# Mutating a helical minibinder against a Nitrososphaera output domain

The target was a Nitrosopumilus output domain-containing protein from Nitrososphaera, possibly just one domain of it.

Target sequence: MNPREVLLKCTQDALLALGEPTMQSLVWHLNNAGVQMVPENFDIRRFYAALKDMMGGGADIIMDIVAHTMAFELQLDVTLDPRAPALEKVLKVLEVAQKVAR

Starting minibinder, 88 residues: SMETKLKEAKERFQRILAEAKKLIFSPEQRFKFRILVNATKFLLNYMKNKIAEGGPEAIQQAKDALVLLTAVFNNLESLAAEVKREMQ

In silico complex, binder last:
Amino acid sequence: MNPREVLLKCTQDALLALGEPTMQSLVWHLNNAGVQMVPENFDIRRFYAALKDMMGGGADIIMDIVAHTMAFELQLDVTLDPRAPALEKVLKVLEVAQKVAR
Amino acid sequence: SMETKLKEAKERFQRILAEAKKLIFSPEQRFKFRILVNATKFLLNYMKNKIAEGGPEAIQQAKDALVLLTAVFNNLESLAAEVKREMQ
């Protein structure tokens, strides 16, 4: 899987950890906000913005899980500042993954 | 206290793991179990670090993590119950 496909998978897995009914509800609201959970259309910035509107501080924790899981699954050598914004951590992991995939 | 909540969460996780050792998971159920266990380990470590950091913002973050962790535990226990019923 390419890095962007891995990002989507890690994001879906993070939501699934909250339970299938919760994941289904969140995905329904995300679609209504214009965020589609499909590889060709997945926009992590729009996902975070919409999730933040729905969950508040929980969205930041979900993003932290995504960043950590993706870095672990791809065995990336990346250092993430624990105080950095959660979205920035995910974008940093994606950037590193894209460089390694070359 | 959040320290007490973390201790209770760790004990709940240990009980879930002990029960899981007795279960035979299908490939799909094992995949779900792995996701839930990895999320639990992350959230427990996140809570520990926020409690140690201290202060009202960090404590609120630990509380937010506990809410998510409770949902994950309910999922783990539900999966274990599903597998147990299928073994009978």

The site combined two mostly helical stretches of the target. One presented D13, A17 and L18, followed by a loop at G19. The other ran from G57 to H68 and included the hydrophobic I61 and I65.

On the binder's second helix, I35 rested against target D13, L36 against A17, F42 against D64, I65 and H68, L43 against I65, and Y46 against I61. On its third helix, L68 spanned target L18 and I61, A71 met L18, V72 met A17, and N75 hydrogen bonded to the A17 backbone. Both chains had a D64, but every mutation below was in the binder.

All structures and binding effects here came from a prediction model, not from lab measurements.

## A39L

Binder A39, on helix 2, only grazed target A17 before it was enlarged to leucine. The predicted result was a large loss of binding relative to the starting design, which remained the parent. The variant could not be placed reliably on the target, so its contacts were unknown. Most likely the space here fitted a methyl group and little more: a residue with few contacts can still be short of room.

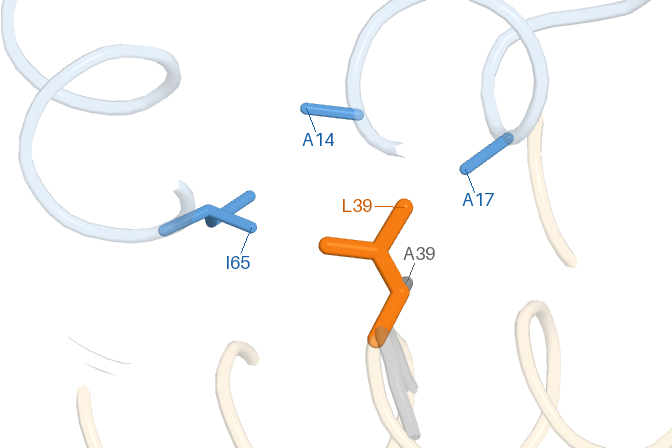
A39L overlaid on the parent's pose near target A14, A17 and I65, with the old side chain gray, the new one orange and target residues blue. The close-ups each come from a single predicted structure, whose polar contacts are dashed; the text follows the consensus of the predictions, so the two can differ.

## K10R

Binder K10, on helix 1, had no persistent contact with the target and was changed to arginine. Introducing K10R raised predicted binding, and this variant became the parent. The arginine made no lasting target contact either, so the interface did not explain the gain. An effect on the binder's own fold was one possibility.

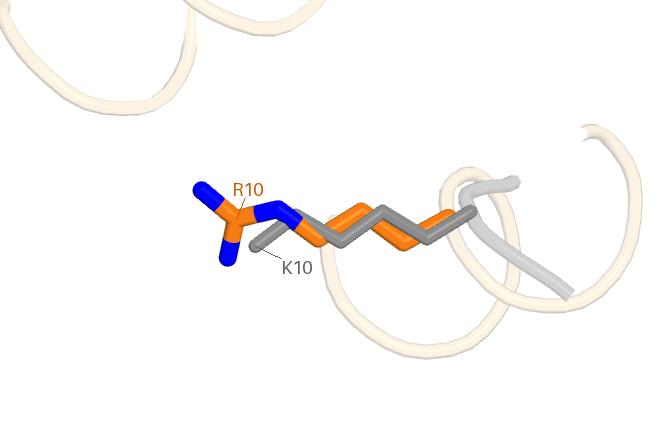
K10R, with no target residue near enough to be drawn.

## N75D

In the parent, binder N75 on helix 3 hydrogen bonded to the backbone of target A17 and L18. The binder bearing aspartate here fell far below the parent in predicted binding and was dropped. No dependable binding mode emerged. Aspartate has nearly the shape of asparagine, but its charged side chain cannot donate a hydrogen bond. The mutation probably left a negative charge facing backbone carbonyl oxygens that needed a donor.

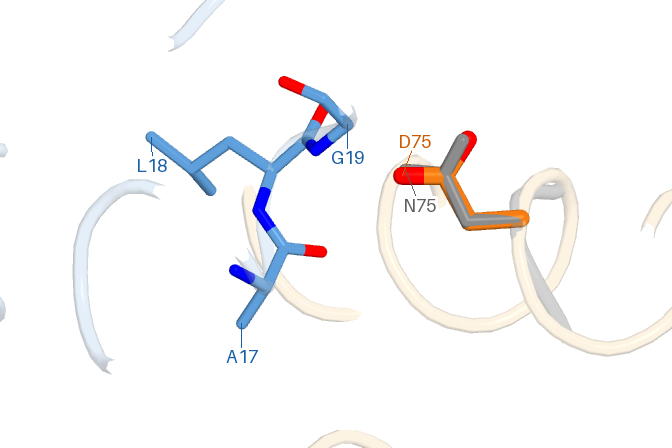
N75D superimposed on the parent's pose, beside target A17, L18 and G19.

## D64T

Binder D64, on helix 3, lay at the fringe of target G57 and I61 and was replaced by threonine. The computed call was a loss of binding, so aspartate stayed. Threonine did settle against target I61, but the closer contact brought no net benefit. Losing a well-hydrated charge, or putting a beta-branched residue in a helix, may have cost more than the packing returned.

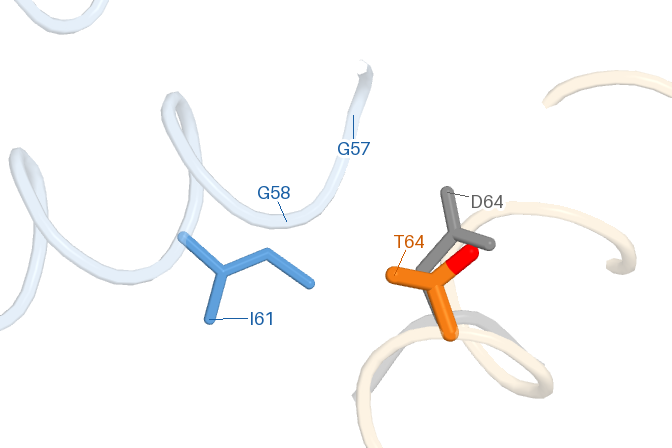
D64T with target G57, G58 and I61.

## D64L

The same binder aspartate, in light contact with target G57 and I61, was next changed to leucine. Introducing D64L sharply lowered modelled binding, and the parent was kept. The model found no convincing placement for this variant. Leucine suits helices, so poor helix propensity was an unlikely cause. More plausibly, this edge of the interface preferred a side chain at ease in water.

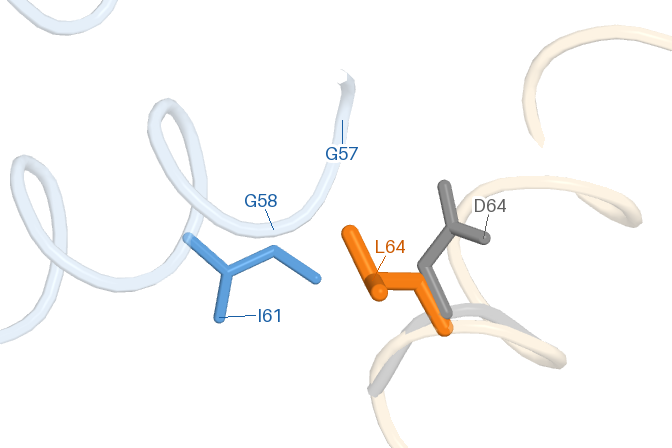
D64L laid onto the parent's pose near target G57, G58 and I61.

## I35N on the K10R parent

Binder I35, on helix 2, lay against target D13 and A17 and was mutated to asparagine. The binder bearing I35N underperformed the parent by a wide margin in the prediction, so isoleucine was retained. The complex was too uncertain to yield contacts. This parent apparently relied on the nonpolar side chain to seat that part of helix 2.

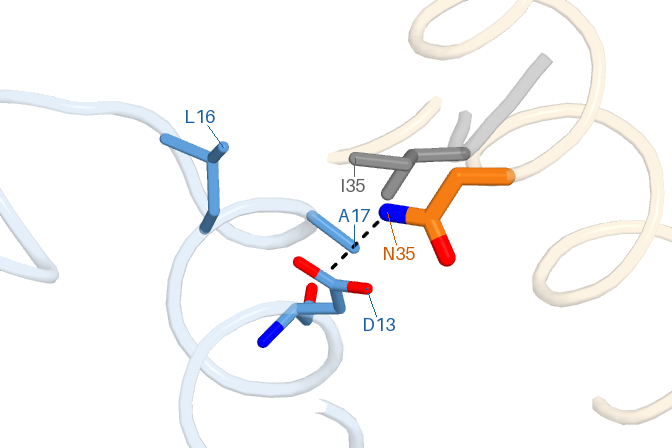
I35N with target D13, L16 and A17.

## F31R

Binder F31, a turn earlier on helix 2, made only glancing contact with target D13 and was replaced by arginine. The binding call was a large predicted gain, and F31R joined K10R in the parent. R31 formed a salt bridge with target D13, while binder L68 picked up target I62. A flexible, charged side chain probably suited the surroundings of an acidic residue better than an aromatic ring did. This comparison could not separate the value of the salt bridge from that of removing the ring.

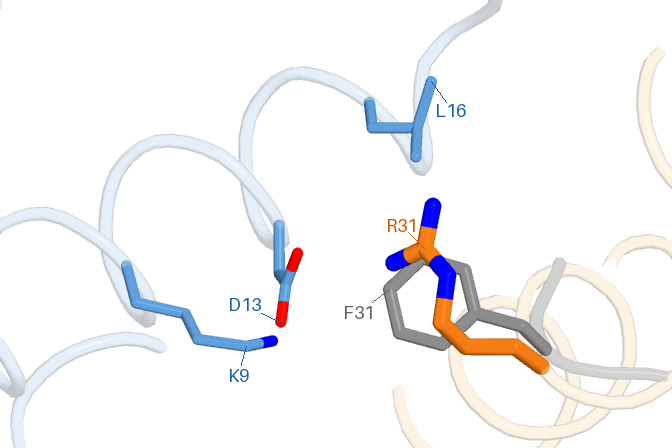
F31R with target K9, D13 and L16.

## D64Y

Binder D64, now brushing target G57, G58 and I61, was changed to tyrosine. Introducing D64Y greatly reduced predicted binding, and it was not carried forward. The tyrosine lay against target G57, and binder L68 lost its contact with target I62. A bulky, largely nonpolar group may have suited this edge poorly and nudged helix 3 out of position.

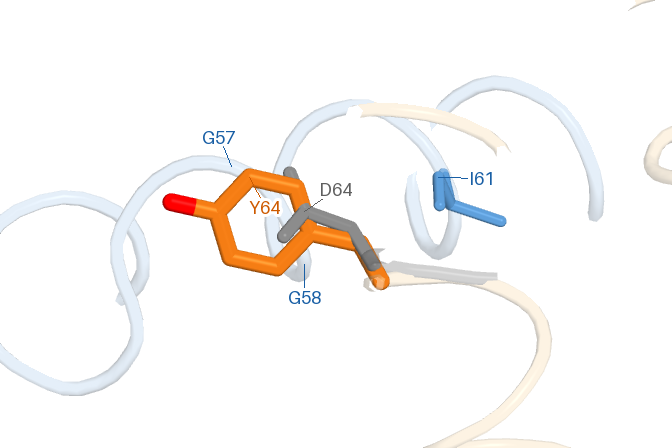
D64Y with target G57, G58 and I61.

## L36A

Binder L36, on helix 2, sat against target A17 and was trimmed to alanine. The binder bearing L36A outperformed the parent in the model and replaced it, keeping K10R and F31R. A36 hardly reached target A17, and binder V72 lost that contact, but binder I35 gained packing against A17 and N75 against target L18. Removing bulk seemingly let the neighbouring residues fit more closely around this target helix.

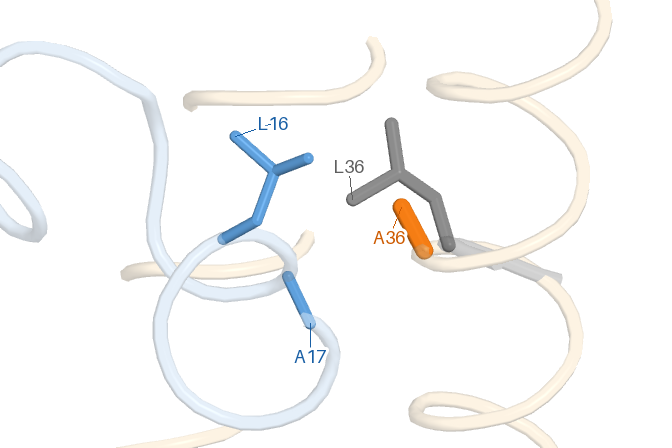
L36A with target L16 and A17.

## R31E

Binder R31, salt bridged to target D13, had its charge reversed by mutation to glutamate. The computed call was essentially no change in binding, and arginine stayed. E31 sat near the like-charged D13, while binder R34 formed a salt bridge with target E73 and binder V72 regained target A17. Those contacts may have offset the repulsion. Alternatively, much of the F31R gain may have come from replacing phenylalanine with something hydrophilic. Either way, the D13 salt bridge appeared dispensable in this parent.

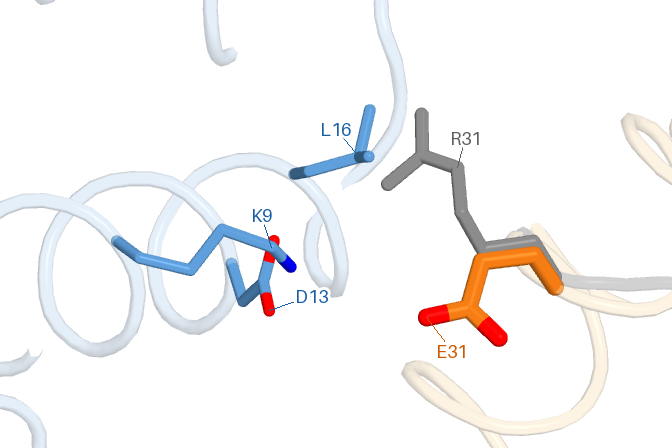
R31E with target K9, D13 and L16.

## Y46F

Binder Y46, on helix 2, leaned on target I61, and mutation to phenylalanine removed its hydroxyl. Introducing Y46F left predicted binding intact, and the parent kept tyrosine. F46 still covered target I61, and binder V72 gained contact with target L18. The ring therefore seemed to supply the useful interaction.

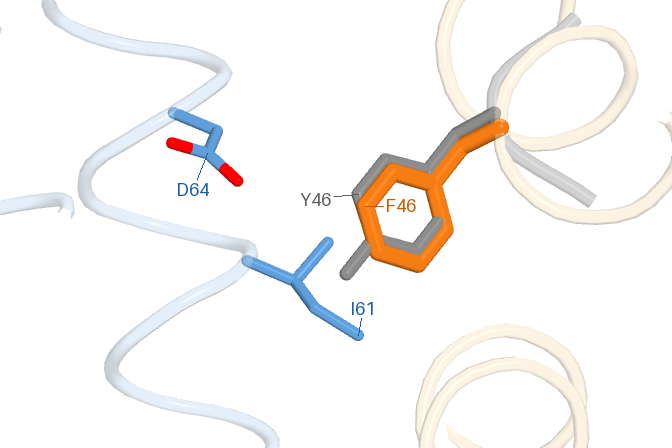
Y46F with target I61 and D64.

## L68V

Binder L68, on helix 3, reached target L18, G58, I61 and I62 before being shortened to valine. The binder bearing L68V was predicted to perform like the parent, which was retained. V68 kept only target I61. However, binder D64 and A65 also closed onto I61, and binder E53 formed a salt bridge with target R83. These adjustments may have compensated for the shorter reach, a reminder that a well-connected residue can still be replaceable.

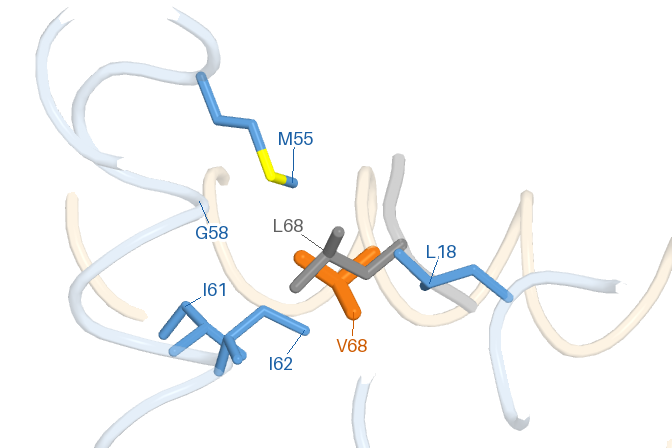
L68V with target L18, M55, G58, I61 and I62.

## N75I

Binder N75, which hydrogen bonded to the target A17 backbone and nestled against L18 and G19, was changed to isoleucine. The modelled call was a loss of binding, so asparagine stayed. I75 preserved the packing but could not make the hydrogen bond. Binder L68 also lost target G58 and I62, although V72 gained target A17. Together with N75D, this suggested a need for a hydrogen bond donor, with a nonpolar substitute perhaps less disruptive than a negative one.

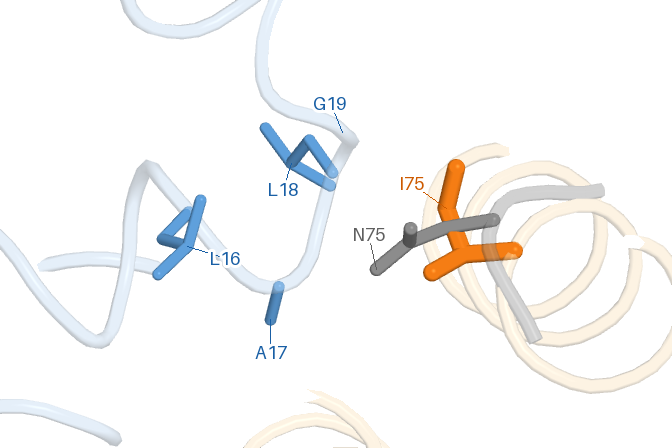
N75I with target L16, A17, L18 and G19.

## A71Q

Binder A71, on helix 3, only skimmed target L18 in this parent and was lengthened to glutamine. Introducing A71Q left expected binding about where it was, and the mutation was not adopted. Q71 made marginal contact with target L18 and T22. Its flexible side chain probably found room toward solvent without adding useful packing.

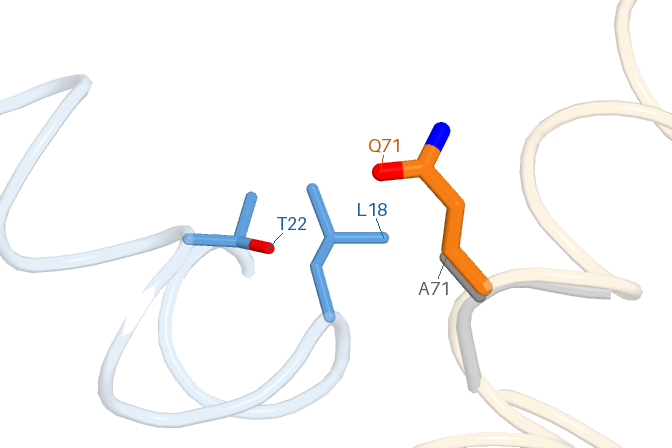
A71Q with target L18 and T22.

## Q61E

Binder Q61, on helix 3, was just within reach of target I61 and was changed to glutamate. The binder bearing Q61E roughly matched the parent in predicted binding, so glutamine remained. E61 had the same faint contact, suggesting a position peripheral enough to tolerate the added charge.

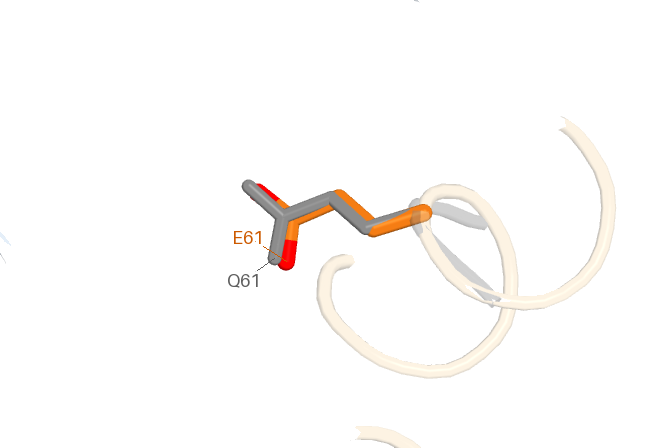
Q61E, with no target residue close enough to appear.

## D64K

Binder D64, which rested on target G57 in this parent, was switched to lysine. The predicted call was no real change in binding, and the parent stood. K64 also rested on G57, while binder L68 lost target G58 and I62. Set beside threonine, leucine and tyrosine, this suggested that the position favored a charged, water-friendly side chain of either sign. Those variants had different parents, though, so the comparison was imperfect.

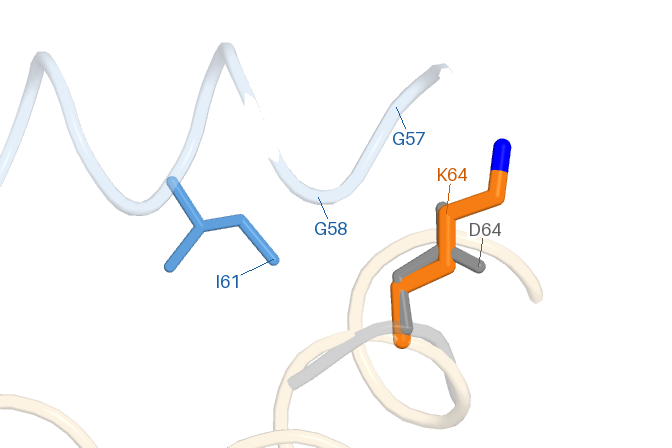
D64K with target G57, G58 and I61.

## I35N on the K10R, F31R, L36A parent

Binder I35, in contact with target D13 and A17, was again mutated to asparagine. Introducing I35N here left modelled binding largely intact, and the parent kept isoleucine. N35 lay against target D13 and hydrogen bonded to its backbone, while binder V72 gained target A17.

The same mutation had caused a large predicted loss before F31R and L36A were present. The interface may have become secure enough to hold asparagine in a useful position, although no variant showed which of the two provided that tolerance.

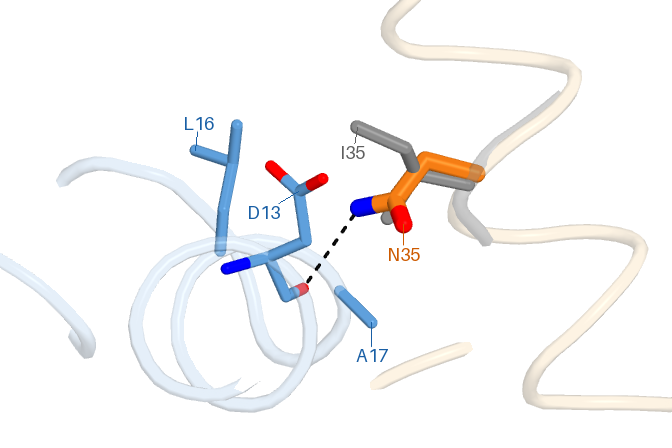
I35N beside target D13, L16 and A17.

## The final design

The best design overall carried K10R, F31R and L36A: SMETKLKEARERFQRILAEAKKLIFSPEQRRKFRIAVNATKFLLNYMKNKIAEGGPEAIQQAKDALVLLTAVFNNLESLAAEVKREMQ

It ranked far above the start in predicted binding, and its interface was modelled with confidence. That interface included a salt bridge from binder K32 to target E20 alongside the one from R31 to D13.

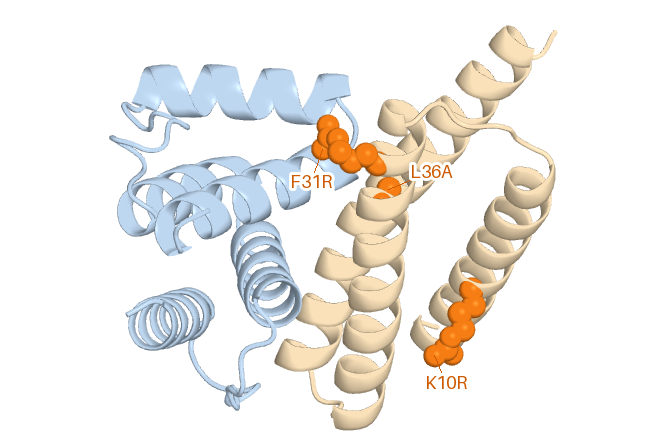
The final complex, with the target pale blue, the binder pale orange and side chains that differ from the start as orange spheres.

## What this target wanted from a binder

The predictions favored a close fit around target A17 and L18. That meant small side chains at binder positions 36 and 39, where alanine beat leucine, and asparagine at 75 to hydrogen bond with the target backbone. Leucine at 39 and aspartate at 75 were especially worth avoiding, and isoleucine at 75 was also unfavorable.

Near target D13, the model strongly preferred arginine to phenylalanine at binder position 31, although glutamate served about as well in a later parent. Isoleucine was the safer choice at 35, since tolerance of asparagine depended on the rest of the binder. Away from the interface, arginine was favored at 10 for reasons the contacts did not reveal.

Binder F42, L43, Y46 and L68 covered the hydrophobic surface around target I61 and I65. Phenylalanine at 46 and valine at 68 were tolerated, while 42 and 43 went untested. At the margins, binder positions 61 and 71 accepted the polar substitutions tried. For binder position 64, beside target G57, the predictions favored keeping a charged residue, aspartate or lysine, and avoiding threonine and especially leucine or tyrosine.